# Designing a minibinder against a bacterial Rho N-terminal domain-containing protein

The target is a bacterial protein annotated as containing a Rho termination factor N-terminal domain. The binding site combines a patch of strands and loops with a helix near the C-terminus, and the binder is a helical miniprotein of 63 residues. All structures and binding effects here are computed, and none has been measured.

Target sequence: MSEVDTETPVVQDELATLKHRADMLGISYHPSIGVEKLREKVRAALEEAAPATASQEEEPSVPEEETLAQKRVRLRKEAAALVRIRVTCMNPAKAEWEGEVFTAGNASVGSFRKYVPFNADEGWHVPNIIYKQMRDRQCQVFTTVRDSRGNSVRKGKLIREFAIEVLPQLTKAELEELARRQAMAGSID

Starting binder: SSDEEAYLRYMNILEDAIQLVRAFPERESYERNVGGLAAAYPDPEDGRRAIALANRIYEERNR

Co-folded model of the target and the binder:
């Protein structure tokens, strides 16, 4: 009874989004699955797949001859490198949010500011530094349980705020279409 | 150089506009997201350019 998620407009929107993402990930689930269980399945699938493809945190040894200026150029390139992602917002407080503006940076790499939509099925390019910030952010969610007296009580749990799928780079045809549109953009003067 | 910086800034606006229209083919979702896109630009002129370019691409796709 209280272990079954009660669907509200906010919870129903999140559930529909998670089912869509689960289908895209190939995750099987029962059609009447609760939002909490589906959230865990999506999160787990993405976390299990993530370490080799999305994380570039380990640096190879760099020759001692790299100058400070060369190091800054390398770090800026690493921070600015584009990652194509699909984001599912796991925070119920943001269930009606279309997306969020993220800002990341430091003195070495500069500042990055990017709008990231939560429902961009085709993917969205972000700088790597913003991807890492989103990957690491957490939020608190609550489940309803019964206490020993039969009252409904909310229990809190800390989860990652975003479940992030790293997508393949654009195909050659897609890159050619972007290049053609960029050439046509001279007409926006 | 300042010419290179202006070019890269323009290319970021174009990329954002293109990917917004790809991501949101339906008008209601597009309209909900185009404002968020503009908010990512500290210079309001860049926000207006991004909206204008996105709207133009959106109309071309829906002809």
């Amino acid at each position: 009874m209280s272990e079954v998620d009660t669907e509200t407009p906010v919870v129903q929107d999140e559930l529909a989004t998670l089912k869509h993402r689960a289908d895209m990930l190939g995750i099987s689930y029962h059609p009447s699955i609760g939002v909490e269980k589906l959230r865990e399945k999506v999160r787990a699938a993405l976390e299990e797949a993530a370490p080799a493809t999305a994380s570039q945190e380990e640096e190879p040894s760099v020759p001692e001859e790299e100058t400070l200026a060369q190091k800054r150029v390398r770090l800026r390139k690493e921070a600015a490198a584009l990652v194509r992602i699909r984001v599912t917002c796991m925070n119920p407080a943001k269930a009606e949010w279309e997306g969020e503006v993220f800002t990341a940076g430091n003195a070495s790499v500069g500042s990055f500011r990017k709008y990231v939509p939560f429902n961009a099925d085709e993917g969205w390019h972000v700088p790597n530094i913003i991807y890492k910030q989103m990957r690491d952010r957490q939020c608190q969610v609550f489940t309803t349980v019964r206490d020993s007296r039969g009252n409904s009580v909310r229990k809190g749990k800390l989860i990652r705020e975003f479940a992030i799928e790293v997508l393949p780079q654009l195909t050659k045809a897609e890159l050619e279409e972007l290049a053609r549109r960029q050439a046509m953009a001279g007409s926006i003067d | 150089s300042s010419d290179e910086e202006a070019y890269l800034r323009y290319m970021n606006i174009l990329e954002d506009a293109i990917q917004l229209v790809r991501a949101f083919p339906e008008r209601e979702s597009y309209e909900r997201n185009v404002g968020g896109l503009a908010a990512a630009y500290p210079d309001p002129e860049d926000g207006r350019r991004a909206i204008a370019l996105a709207n133009r691409i959106y109309e071309e796709r829906n002809r």

In the starting model, the binder's first helix runs past target K114, W124 and H125 and reaches the C-terminal helix around Q182. Binder F24, in the following loop, rests on target P117, N119 and A120. The second helix lies across target E98, V101 and R113 through Y115. Each step mutates the best design so far and is compared with it.

## Helix 2 and the strand face

Step 1 makes E15→L/A40→V, and predicted affinity falls sharply. Binder E15, in helix 1, only grazes target L82 and H125, while A40, in helix 2, nestles against V101, K114 and Y115. The variant has no reliable binding pose, so its contacts can't be read. Valine's branched side chain may crowd a space that fits alanine, but the pair doesn't tell us which mutation is responsible. The starting design stays.

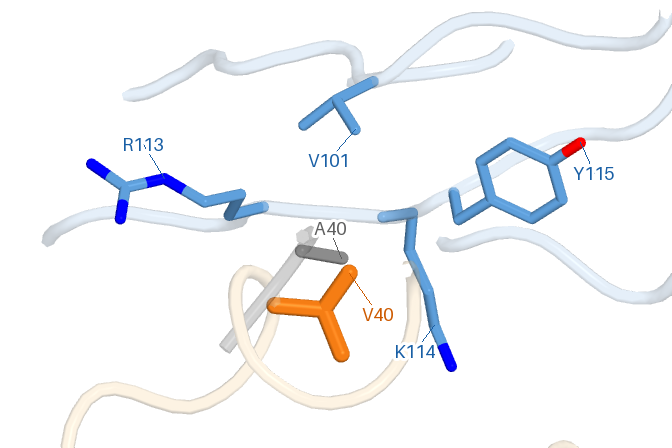
A40→V near target V101, R113, K114 and Y115, with the old side chain in gray, the new one in orange and target residues in blue. Here and below, any dashes link polar atoms that lie close in one sampled model; the text follows the consensus of the predictions, so the two can differ.

Step 2, A39→W, is predicted to be severely damaging. Binder A39 makes a backbone hydrogen bond to target R113, and with tryptophan there the model can't settle on a complex. Tryptophan has the same backbone groups, so the likely trouble is its bulk, which could keep helix 2 from approaching closely enough. Alanine is retained.

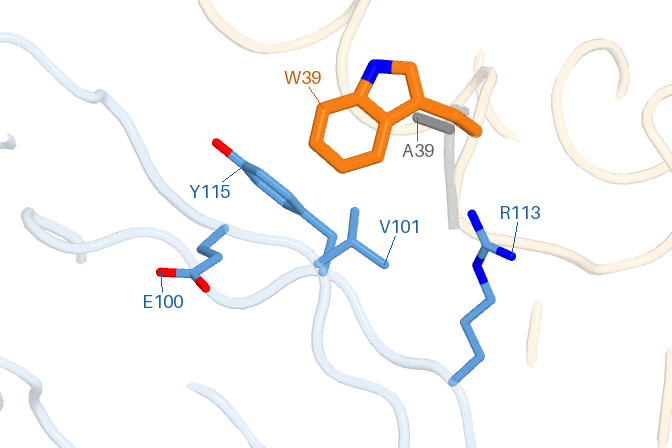
A39→W, with the variant laid onto the earlier pose beside target E100, V101, R113 and Y115.

With R32→W in step 3, predicted affinity falls. Binder R32, in helix 2, lies against target E98 and forms a salt bridge with it. The variant docks differently, with W32 against target Q169. A neutral ring can't replace a charge pair, which suggests the arginine helps position this helix. The mutation is dropped.

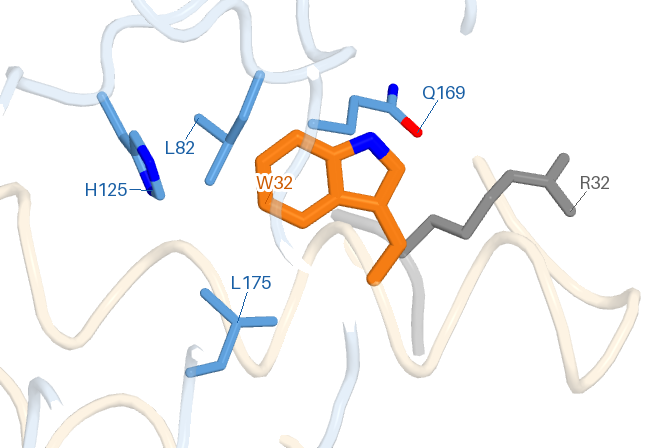
R32→W, with the old binder laid onto the new pose and target L82, H125, Q169 and L175 drawn.

## Helix 1 along Q182, W124 and K114

Step 4 combines M11→K/L20→V and is predicted to be tolerated, with essentially no change. Binder M11 leans on target Q182, whereas K11 finds no lasting partner. Binder L20 touches target W124, and the smaller V20 still does, in a shifted pose. It seems the methionine contact is dispensable and either aliphatic residue can meet the tryptophan, although the two effects could offset each other. With no gain, neither mutation is carried forward.

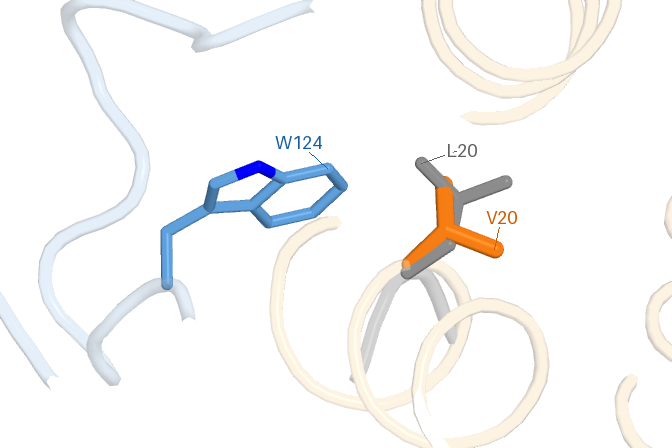
L20→V beside target W124, with the old binder laid onto the new pose.

For D16→H/L53→M, step 5, the prediction is a large fall in affinity. Binder D16 forms a salt bridge with target K114, while L53, in helix 3, just brushes target I188. No dependable pose emerges for the variant. Histidine lacks the negative charge that complements lysine, making it the more obvious suspect, but L53→M could also disturb the binder's own packing. Both are discarded.

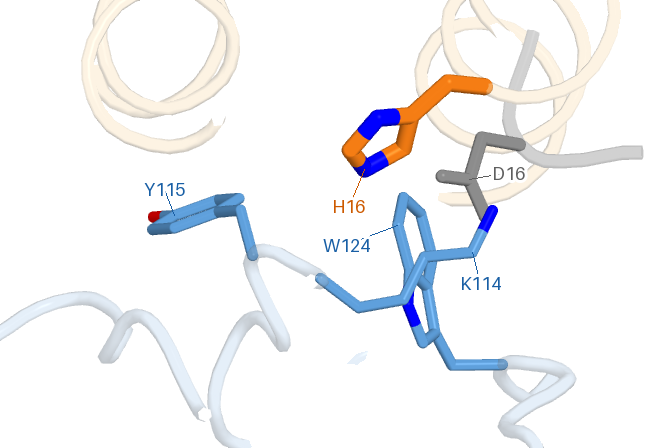
D16→H with target K114, Y115 and W124.

## Helix 2 and the following loop, beside Y115 and R113

Step 6 is A40→S, which is predicted to be damaging. Alanine's methyl group sits among target V101, K114 and Y115, and the serine variant can't be placed with certainty. Serine is only slightly larger, so polarity may matter as well as size: a hydroxyl is costly to bury unless it finds a hydrogen-bond partner. A40 remains.

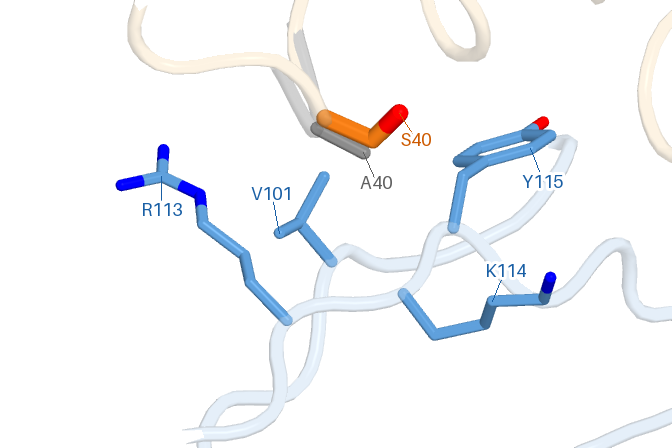
A40→S, with the variant laid onto the earlier pose among target V101, R113, K114 and Y115.

Step 7 brings L37→D/P42→A, and predicted affinity falls steeply. Binder L37, in helix 2, makes glancing contact with target Y115 and W124, and P42, in the loop beyond, rests on R113. The variant's binding mode is unresolved. Aspartate puts a charge beside aromatic rings, and alanine loosens a loop that proline restrains. Either could hurt, and neither is kept.

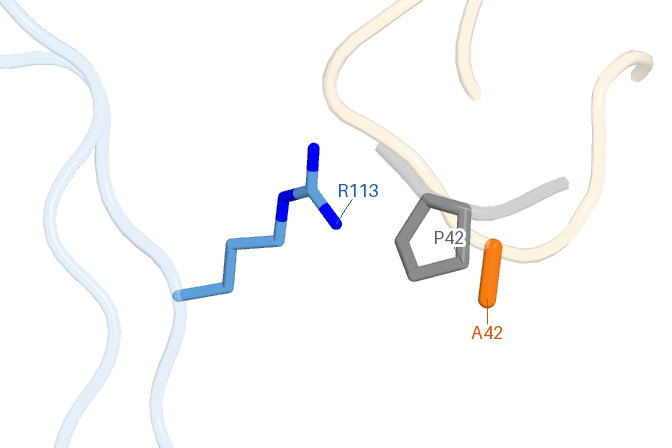
P42→A next to target R113, with the variant laid onto the earlier pose.

N33→L, in step 8, is predicted to be highly damaging. Binder N33, in helix 2, both lies against target Y115 and hydrogen-bonds to it. The leucine variant yields no trustworthy complex. Leucine is similar in size but has no polar side-chain groups, so the hydrogen bond is probably an important part of this contact. Asparagine stays.

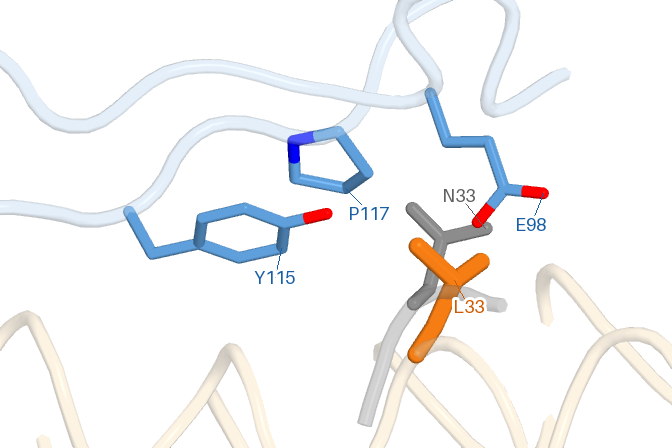
N33→L near target E98, Y115 and P117.

## The loop against P117, N119 and A120

Step 9 makes F24→W, and predicted affinity falls a long way. The binder's phenylalanine sits on target P117, N119 and A120, while the tryptophan variant has no well-defined pose. Aromatic rings often pair well with proline, but the larger indole, with its polar NH, may not fit this particular surface. F24 is retained.

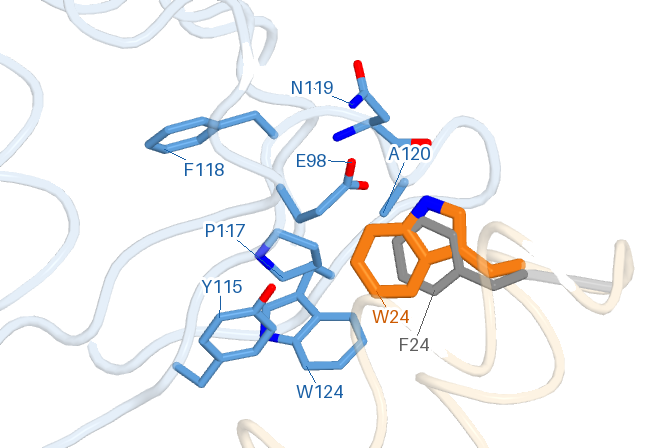
F24→W, with the variant laid onto the earlier pose near target Y115, P117, F118, N119, A120 and W124.

In step 10, E15→R/F24→Y is predicted to be very damaging. Again the model can't place the binder reliably. Tyrosine adds a hydroxyl to the ring that meets the target's P117 loop, and arginine reverses the charge beside target L82 and H125. Limited room at binder position 24 would fit both this result and the tryptophan one, but the arginine may contribute too. Both mutations are set aside.

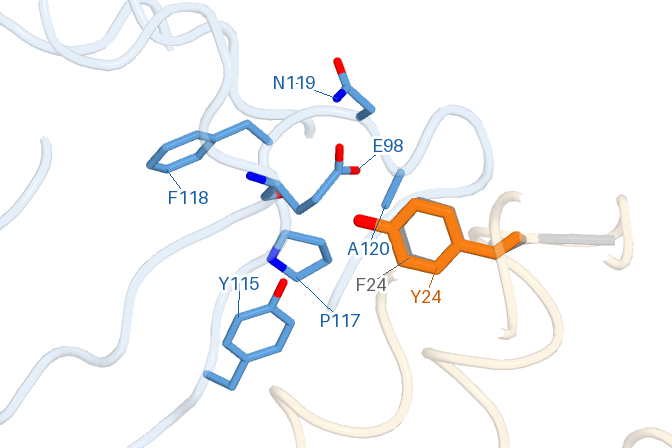
F24→Y, with the variant laid onto the earlier pose near target E98, Y115, P117, F118, N119 and A120.

## Around V101, Y115 and W124

Step 11 is G36→I, and predicted affinity falls heavily. Binder G36, in helix 2, has only faint contact with target V101 and Y115, and the isoleucine variant gives no convincing pose. A lightly touching glycine can look like a gap to fill. Here, having no side chain may be what lets the helix lie close, so that isoleucine pushes it away. Glycine stays.

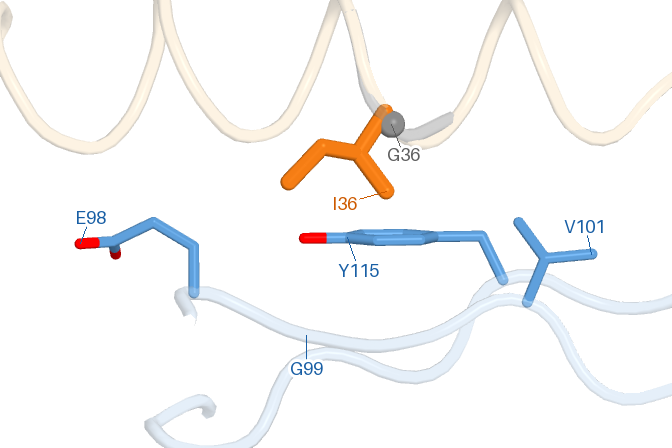
G36→I, with the variant laid onto the earlier pose beside target E98, G99, V101 and Y115.

Step 12 pairs Q19→K/L37→Y, with a large fall in predicted affinity. Binder Q19, in helix 1, rests on target W124 and hydrogen-bonds to the backbone of H125, while L37 skims Y115 and W124. The variant's position on the target is uncertain. Lysine can't accept a hydrogen bond as glutamine's amide can, and tyrosine needs more room than leucine. The effects can't be separated, and the pair is dropped.

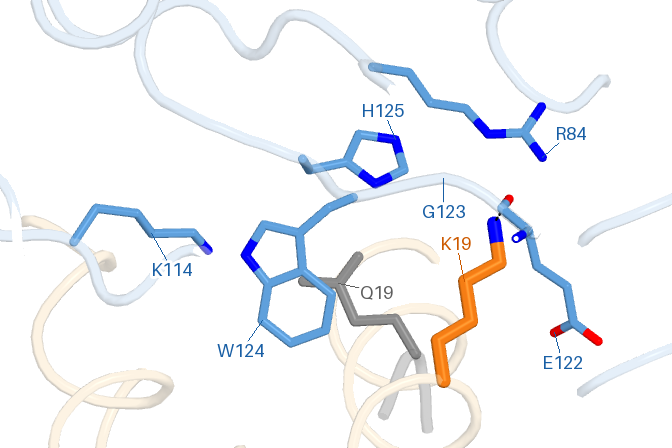
Q19→K near target R84, K114, E122, G123, W124 and H125.

Step 13, A40→Y, is predicted to be severely damaging. A large ring replaces the methyl group lodged against target V101, K114 and Y115, and no credible complex results. Together with the serine and valine variants, this suggests a snug spot suited to a very small, nonpolar side chain. The starting design is still the best design so far.

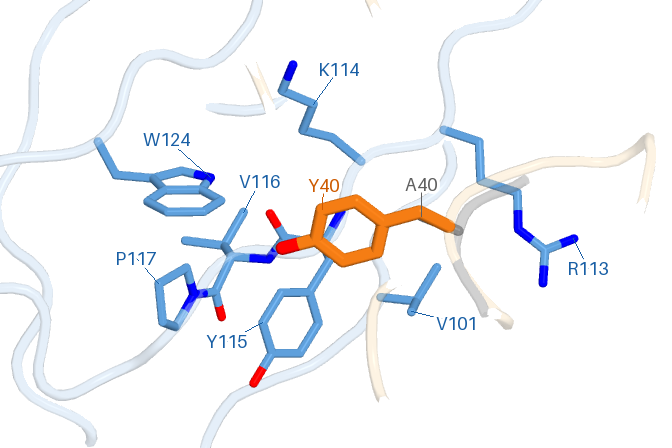
A40→Y, with the variant laid onto the earlier pose near target V101, R113, K114, Y115 and W124.

## Helix 1 between H125 and the C-terminal helix

Step 14 makes E15→F, and predicted affinity rises sharply. Where the binder's glutamate only grazed target L82 and H125, phenylalanine sits firmly against both. A flat, nonpolar ring can cover leucine and histidine without the cost of burying a charge, which plausibly explains the gain. Leucine and arginine appeared here only alongside other mutations, so their own effects remain unknown. The F15 variant becomes the best design so far.

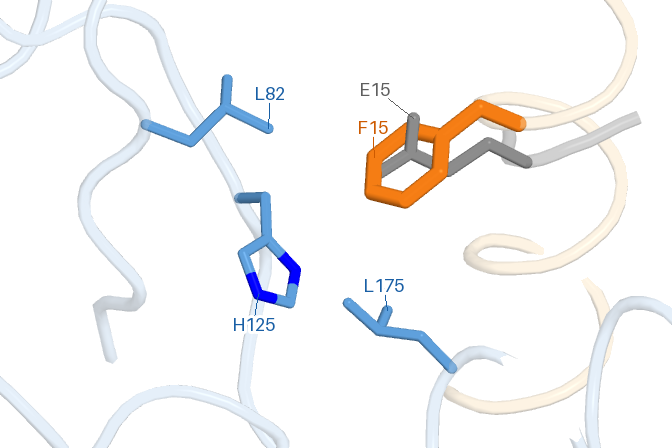
E15→F with target L82, H125 and L175.

Step 15 adds L14→Q/R22→A to that design and is predicted to be advantageous. Beforehand, binder L14 scarcely reaches target Q182, and binder R22 sits near the like-charged target R84. Afterward the pose shifts: Q14 touches and hydrogen-bonds to target K172, and A22 tucks against L178 and A179. Binder F15 also gains contact with target L175, and Q19 adds a hydrogen bond to H125. Relief of charge repulsion and a closer fit to the target helix are both reasonable explanations, but neither mutation can be credited alone. Both are kept.

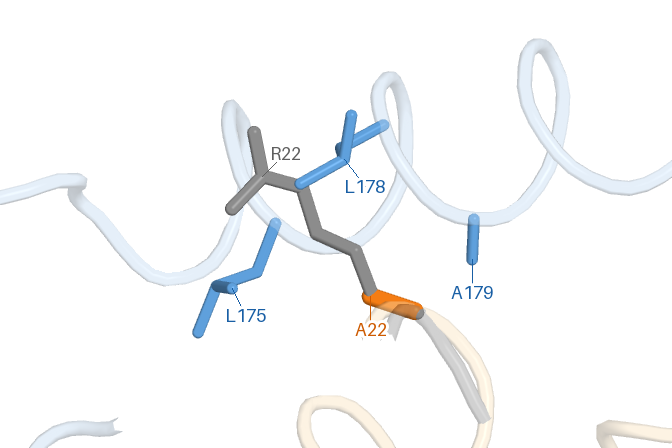
R22→A beside target L175, L178 and A179, with the old binder laid onto the new pose.

## The complete interface

The best design overall carries L14→Q/E15→F/R22→A. Its predicted binding is far stronger than the starting design's, and its interface is modelled with confidence.

Final binder: SSDEEAYLRYMNIQFDAIQLVAAFPERESYERNVGGLAAAYPDPEDGRRAIALANRIYEERNR

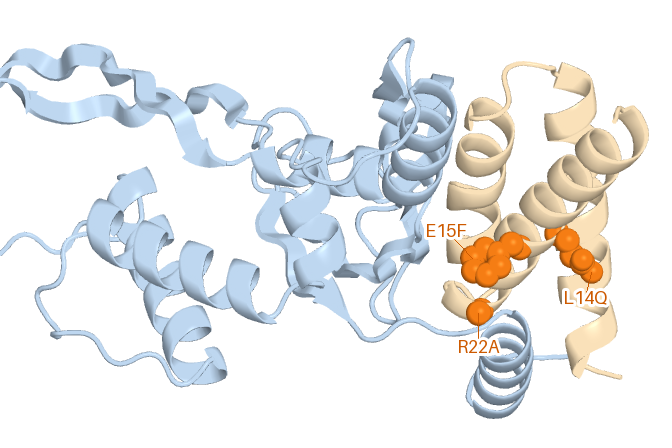
The whole final complex, with the target in pale blue, the binder in pale orange and side chains that differ from the start as orange spheres.

## What this target wants from a binder

On helix 1, the predictions most clearly favor phenylalanine at binder position 15, against target L82, H125 and L175. They also favor Q14 and A22 as a pair, offering a polar partner to target K172 and a small side chain to L178 and A179. Binder I18 adds nonpolar contact along that same target helix, Q19 hydrogen-bonds to H125, and position 20 meets W124 with an aliphatic side chain.

Across the strands and loops, the predictions favor keeping F24 on target P117, R32 paired with E98, and N33 hydrogen-bonded to Y115. Binder D16 opposite K114, L37 against W124 and P42 on R113 also look worth preserving, though each was changed only in combination. Helix 2 appears to need a low profile, with glycine at 36 and alanine at 39 and 40.

The models argue against bulk at those small positions, a hydroxyl at 40, a larger ring at 24, and hydrophobic replacements for R32 or N33. More tentatively, they also disfavor a positive charge at binder position 22, near target R84.